# A nanobody against a phage tail assembly chaperone

A glutamate on a loop of the target sits among the starting nanobody's framework and CDR side chains, anchored by hydrogen bonds. The target is a phage tail assembly chaperone from Nitrosomonadaceae, possibly one domain of it. None of these binders was made or tested; structures and binding effects alike are predictions.

Target: MTQPKLKITPNPTFQGEVPIGGHGEAEPLVLQITFRHMGKKAARAWLVGMEGSERPAADTLLEIVSGVQDESGVEIPASAAVFEELMDNYPQPFADIVTAWSDFLTGARQKN

Starting nanobody: EVQLVESGGGLVQAGGSLRLSCVASGIGANVDPMAWYRQPPGNERDWVATIVNRLILYADSVKGRFTVSRDNAKNTLYLQMNSLEPEDTATYYCWDLVNRIWGQGTLVTVSS

Structure prediction before any mutation:
């Protein structure tokens, strides 16, 4: 049996379930997202660097998300069109995705 | 359409305090996620602080002196500015990270 080995620089992506707030649902809906890995220093720089940008919010999400699962559970590449549709149909998917991304980068400490 | 209106600016002596408000209105308007920027006279806009859900980040130059808070019932974001310095003189703007909309700004002048 092979023991897992710690990588000082982790894999370039990781997956997580992102709760997306719906229209009055008691529980959030869940979207499976593949995120691009980023160290905490780079993540702070990313959050700071997107402010004041005239780039659409959907395009900035592509910088941290590489894939989402469709309804059948198949991984598809992220696209601006997917995020534009989410932002048009749900109350705060941008904040939900960015918050979940930050939680995954910092681990369980965000849940305290 | 989303509109942002800043208020609370004014003239204050060095060492003083001010509280700025950013009120969001219109369909889809929220004060989270949101950022504060400032534009010193004759200079570019500089980032001050960002809120995304429970994530709050500050520029190093204001950390420990400025505090962001919000009142969701009033759809209002606040910037409490303490220990003001002449270098804090600027027009302060809120910026909606999702809708990519600026407010009109509120002028803060800190005299020595």
């Amino acid at each position: 049996m092979t023991q897992p080995k710690l990588k000082i620089t982790p894999n370039p992506t990781f997956q997580g379930e992102v709760p997306i707030g719906g229209h009055g649902e008691a529980e959030p809906l869940v979207l499976q997202i593949t995120f691009r890995h980023m160290g905490k220093k780079a993540a702070r720089a990313w959050l700071v660097g997107m402010e004041g940008s005239e780039r659409p919010a959907a395009d900035t999400l592509l910088e941290i998300v590489s894939g989402v699962q469709d309804e059948s559970g198949v991984e598809i590449p992220a696209s601006a069109a997917v995020f534009e549709e989410l932002m048009d149909n749900y109350p705060q998917p941008f904040a939900d995705i960015v918050t979940a991304w930050s939680d995954f980068l910092t681990g369980a400490r965000q849940k305290n | 359409e989303v509109q942002l209106v800043e208020s609370g600016g004014g003239l204050v002596q060095a060492g003083g305090s001010l509280r700025l408000s950013c009120v969001a209105s219109g369909i889809g308007a929220n004060v989270d996620p949101m950022a504060w920027y400032r534009q010193p006279p004759g200079n570019e806009r500089d980032w001050v602080a960002t809120i995304v859900n429970r994530l709050i980040l500050y520029a190093d130059s204001v950390k420990g002196r400025f505090t962001v808070s919000r009142d969701n019932a009033k759809n209002t974001l606040y910037l409490q500015m303490n220990s003001l310095e002449p270098e804090d003189t600027a027009t302060y703007y809120c910026w909606d990270l999702v809708n990519r909309i600026w407010g009109q700004g509120t002028l803060v002048t800190v005299s020595s």

Numbering is sequential along each chain, without an antibody scheme. That glutamate is target E51, and two helices form most of the remaining site. Each round edits the reference, the best design so far.

## The CDRs and the two helices

Problem: Is the binder improved by T50I and L57D, both in CDR2?

Solution: It appears not; predicted binding worsens sharply. Binder T50 hydrogen-bonds to target E51, and binder L57 rests on target L47, but the variant has no reliable pose. Removing a hydroxyl or putting a charge against leucine could each be responsible.

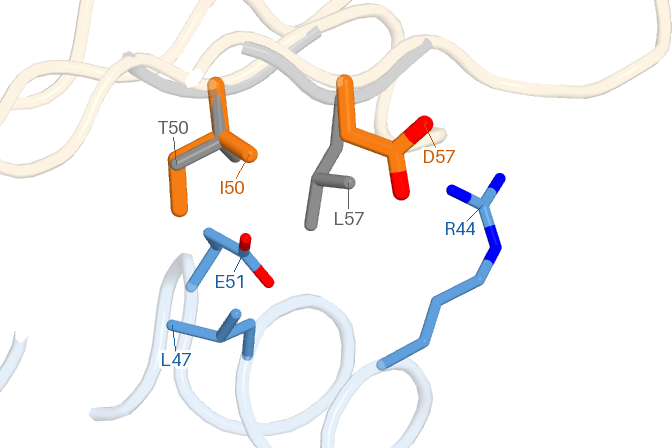
T50I and L57D near target R44, L47 and E51, with old side chains gray, new ones orange and target residues blue. The close-ups each come from a single predicted structure, whose polar contacts are dashed; a bond that most other predictions lack is treated as absent in the text.

Problem: Does the CDR1 edit P33L bind the target more tightly or more loosely than the reference?

Solution: More tightly, by prediction, so P33L is kept. Proline lies against target F94 and A95, whereas leucine meets A95 and V98. Some neighboring contacts go, but binder V52 gains packing on target L47 and a backbone hydrogen bond to S102. The longer side chain may seat the binder better.

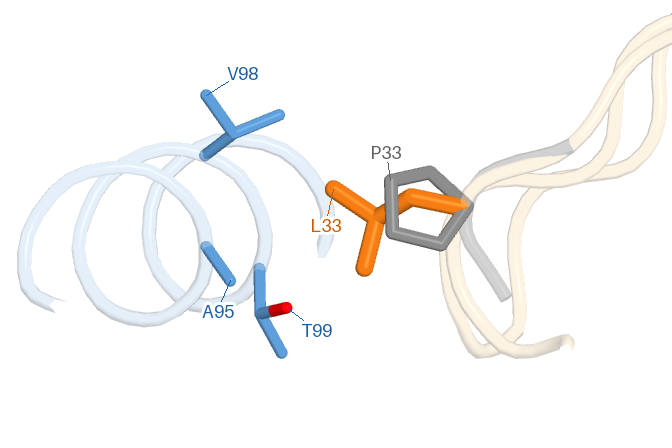
P33L beside target A95, V98 and T99.

Problem: Does N53L in CDR2 undermine what the reference does well?

Solution: Yes, severely, in the model. The asparagine touches target T99 and hydrogen-bonds to D103. Leucine is similar in size but cannot form that bond, which may explain why no convincing pose emerges.

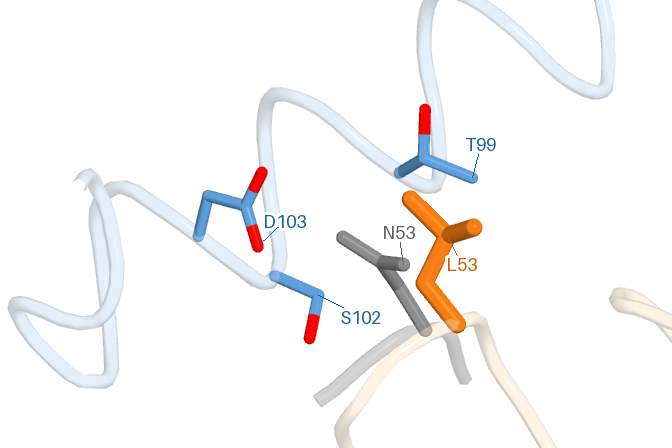
N53L beside target T99, S102 and D103.

Problem: Assume V98L is introduced in CDR3. Is binding predicted to drop?

Solution: Yes, steeply. The binder's valine fits against target F94 and A95, and with leucine the binder cannot be placed confidently. Both are hydrophobic, so shape is the likelier difficulty.

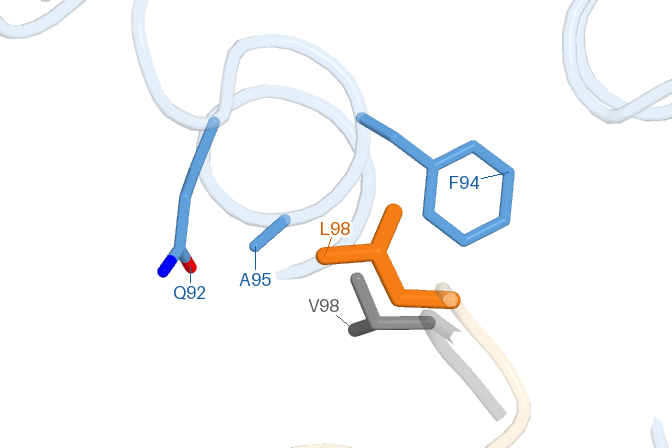
Binder V98L beside target Q92, F94 and A95.

## The CDR2 turn

Problem: Do D32N in CDR1 and R54T in CDR2 improve the binder?

Solution: It appears so; predicted affinity rises, and both are kept. Binder position 32 has no lasting target contact before or after. At 54, arginine's salt bridge to target D103 gives way to threonine's hydrogen bonds with D103 and T106, plus packing on T106 and A108. This close fit plausibly outweighs the lost charge pair, though the edits are not separated.

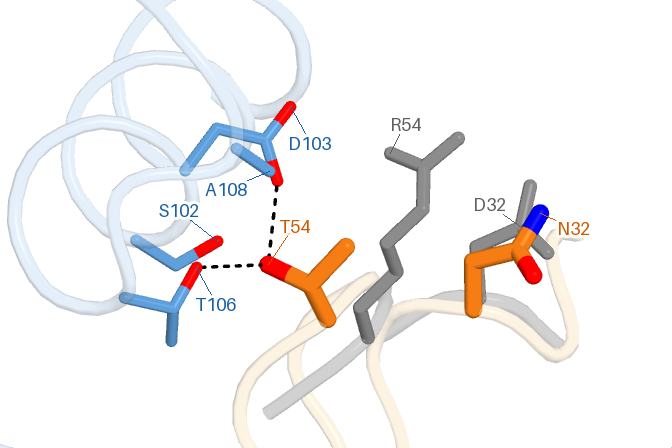
R54T and D32N, with target S102, D103, T106 and A108.

Problem: With V52I and N53Y in CDR2, is binding tighter or looser?

Solution: Much looser, the model suggests, with no dependable pose. Binder V52 nestles among target L47, V98 and S102, while binder N53 bonds to target D103. Both replacements add bulk, and losing the asparagine again probably hurts.

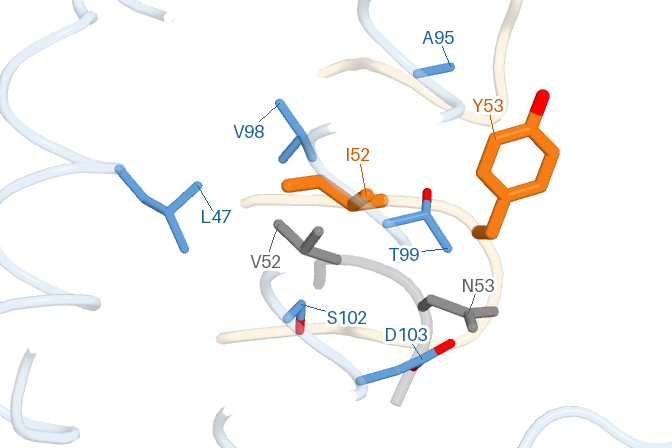
V52I and N53Y near target L47, A95, V98, T99, S102 and D103.

Problem: Does L55K in CDR2 undermine the reference?

Solution: Yes, predicted binding falls heavily, and the pose becomes uncertain. The leucine covers target W101, S102 and T106. Burying lysine's charge on this uncharged patch is likely to be costly.

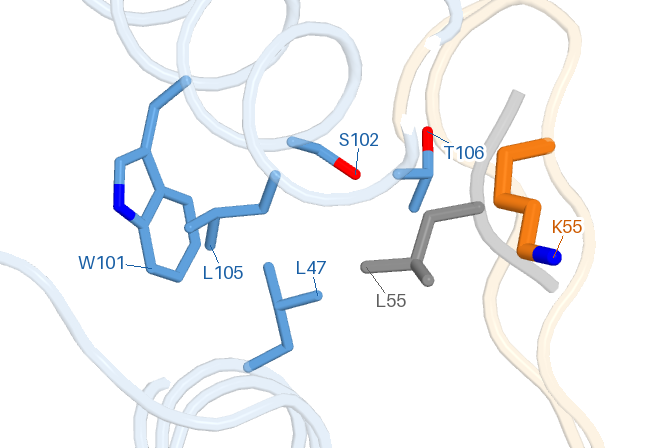
L55K near target L47, W101, S102, L105 and T106.

Problem: Suppose V52I is made alone. Is binding predicted to drop?

Solution: Yes. Isoleucine keeps valine's contacts with target L47, V98 and S102, including the backbone hydrogen bond, but binder L33 loses touch with target V98. The extra carbon may nudge the surfaces apart. Since the pose survives here, N53Y probably contributes to the larger loss in round 6.

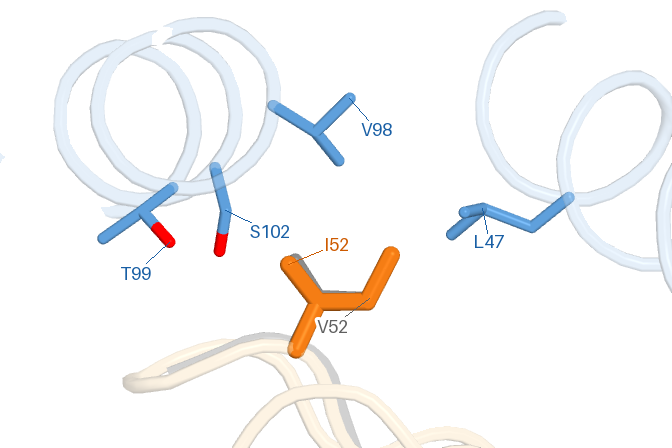
V52I among target L47, V98, T99 and S102.

## CDR2 and CDR3 across the site

Problem: Is the binder improved by L57K in CDR2 with R100V in CDR3?

Solution: It appears not; computed binding is far weaker, without a credible pose. Binder L57 lies along target R44, which could repel a lysine. Binder R100 hydrogen-bonds to target T60 and the backbone of S53 and R55, bonds a valine side chain cannot make. Either loss could matter.

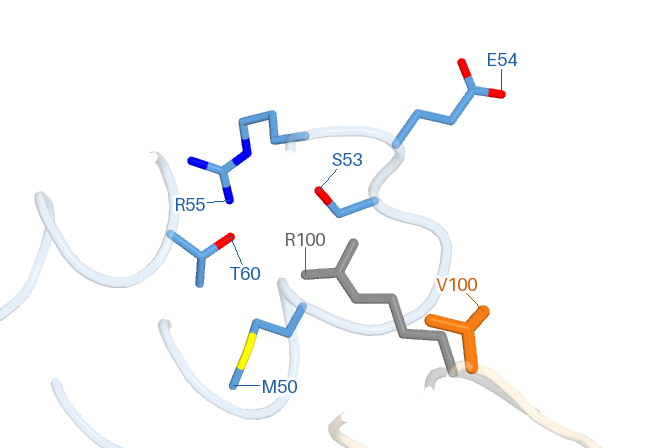
R100V near target M50, S53, E54, R55 and T60.

Problem: Do the CDR2 edits L57I and Y58F tighten or loosen binding?

Solution: They are predicted to loosen it. Isoleucine adds target L47 to leucine's contact with R44, but phenylalanine only grazes R44, where tyrosine has a backbone hydrogen bond. Binder L33 also leaves target V98. These losses may outweigh the added packing.

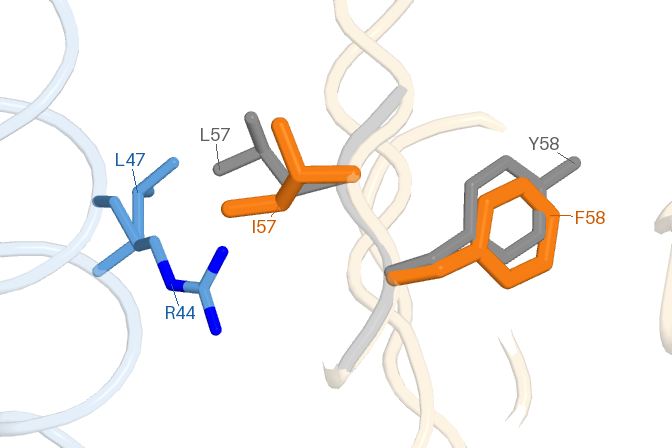
L57I and Y58F beside target R44 and L47.

Problem: Does pairing V52D with T54H in CDR2 undermine the reference?

Solution: Yes, greatly, by prediction; no pose can be trusted. Aspartate brings a charge to valine's hydrophobic seat by target L47 and V98. Histidine puts a ring where threonine fits against target D103, T106 and A108. Either could disrupt the interface.

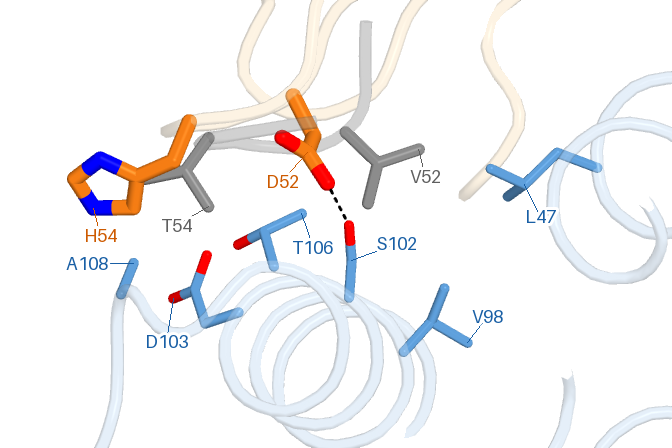
T54H and V52D near target L47, V98, S102, D103, T106 and A108.

Problem: Assume CDR3 receives V98L and R100K. Is binding predicted to drop?

Solution: Yes. The leucine keeps target F94 but loses A95, and lysine retains only arginine's bond to the backbone of target S53. Binder L33 slips off target V98. The loss is milder than with V98L in round 4, on an earlier reference, and the contacts do not say why.

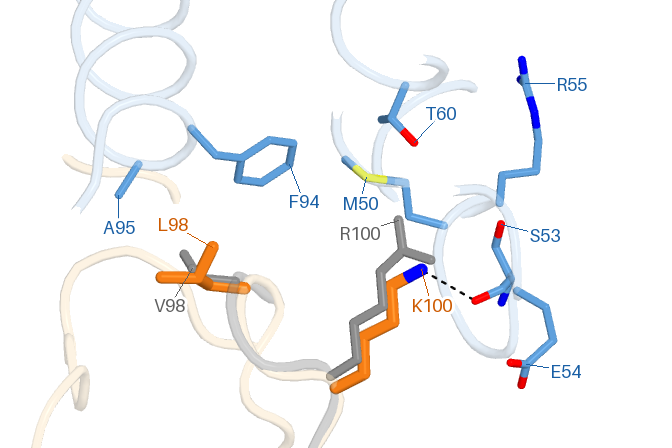
Binder R100K and V98L, with target M50, S53, E54, R55, T60, F94 and A95.

## The edges of the helical face

Problem: Does T54G in CDR2 improve the binder?

Solution: It appears not; modelled binding weakens. Glycine merely brushes target S102 and D103, giving up threonine's hydrogen bonds and its packing on T106 and A108. Binder L33 again loses target V98. This single edit suggests that the threonine side chain itself contributes.

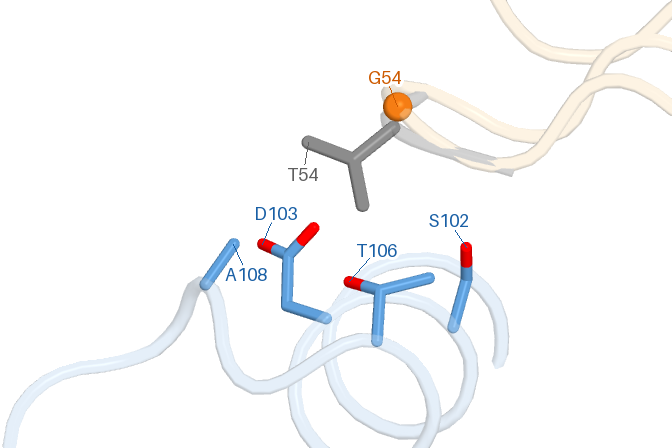
T54G beside target S102, D103, T106 and A108.

Problem: With L57F in CDR2 and R100K in CDR3, is binding tighter or looser?

Solution: Tighter, as computed, and both edits join the reference. Leucine touches only target R44, while phenylalanine spreads across K40, A43, R44 and L47. An aromatic ring suits the hydrocarbon stems of lysine and arginine. Binder K100 keeps just the backbone bond to target S53, so the ring is the likelier source of the gain, though it is never tried alone.

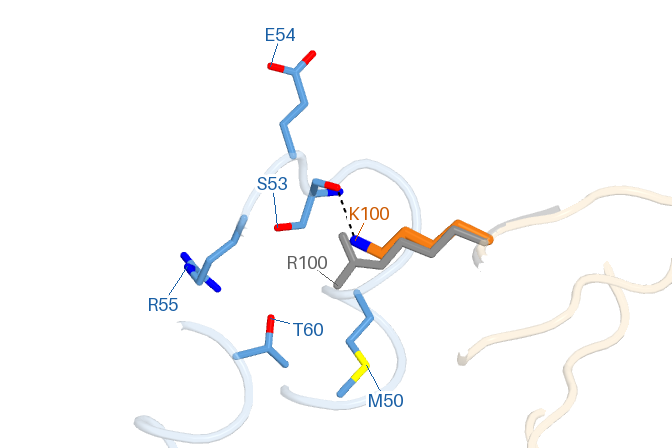
R100K near target M50, S53, E54, R55 and T60.

Problem: Do L55Q and F57W in CDR2 undermine the reference?

Solution: Yes, the predicted loss is large. Glutamine hydrogen-bonds to target T106 but abandons leucine's packing on W101 and S102. Tryptophan keeps phenylalanine's contacts, reaches T106 and bonds to S102. Meanwhile, binder V52 loses its bond to target S102, and binder N53 and T54 lose theirs to D103. The new contacts seem to come at the expense of the turn's fit.

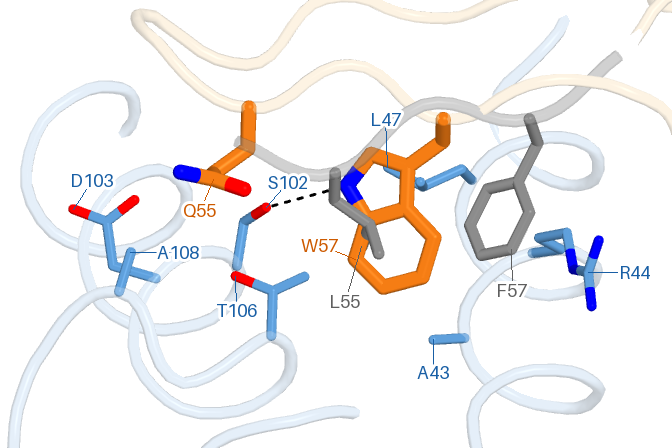
F57W and L55Q near target A43, R44, L47, S102, D103, T106 and A108.

Problem: Suppose CDR2 takes T54I and F57L. Is binding predicted to drop?

Solution: Yes, considerably. Isoleucine lacks threonine's hydroxyl and scarcely reaches target D103, T106 or A108. Leucine holds target R44 and L47 but gives up K40 and A43. Binder Y37, W47 and T50 gain hydrogen bonds to target E51, apparently too little to compensate.

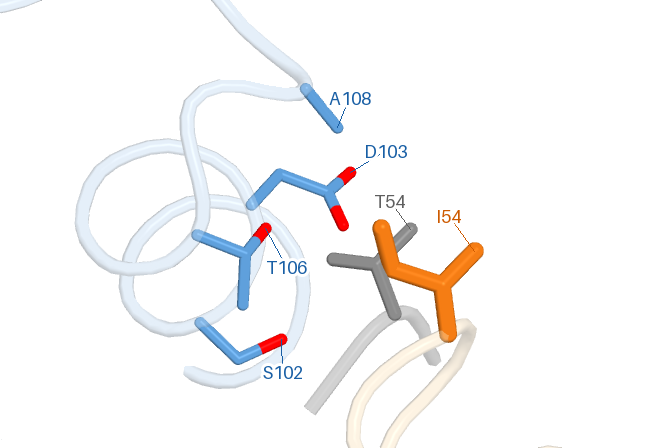
T54I beside target S102, D103, T106 and A108.

## The whole interface

The best design comes from round 14 and carries D32N, P33L, R54T, L57F and R100K. It has a confidently modelled interface and is predicted to bind far better than the start.

Final nanobody: EVQLVESGGGLVQAGGSLRLSCVASGIGANVNLMAWYRQPPGNERDWVATIVNTLIFYADSVKGRFTVSRDNAKNTLYLQMNSLEPEDTATYYCWDLVNKIWGQGTLVTVSS

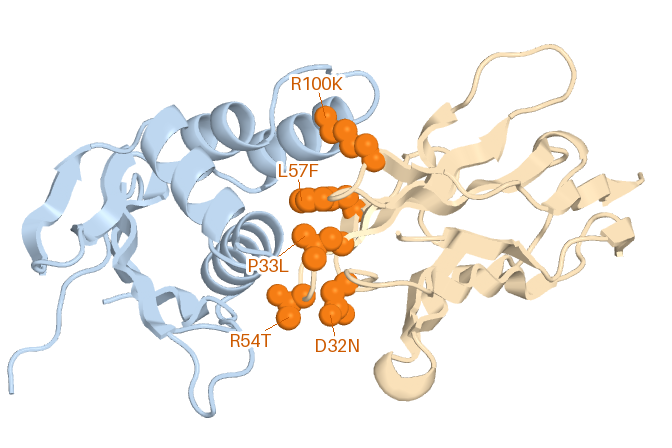
The final complex, with the target pale blue, the binder pale orange and side chains that differ from the start as orange spheres.

The predictions favor a binder whose CDR2 fits closely across both helices. Compact, hydrophobic V52 sits by target L47 and V98, polar N53 and T54 hydrogen-bond to target D103, and L55 covers target W101. A phenylalanine at binder 57 appears to suit the stretch from target K40 to L47, with binder Y58 holding its backbone bond to R44. Binder L33 and V98 cover the hydrophobic patch around target A95. The framework packs around target E51, though extra hydrogen bonds there do not guarantee a better design.

The predictions discourage extra bulk at binder 52 and 98, leucine at 53, glycine at 54 and lysine at 55. On evidence from paired edits only, they also discourage charges at 52 and 57, and new contacts that displace the bonds to target D103.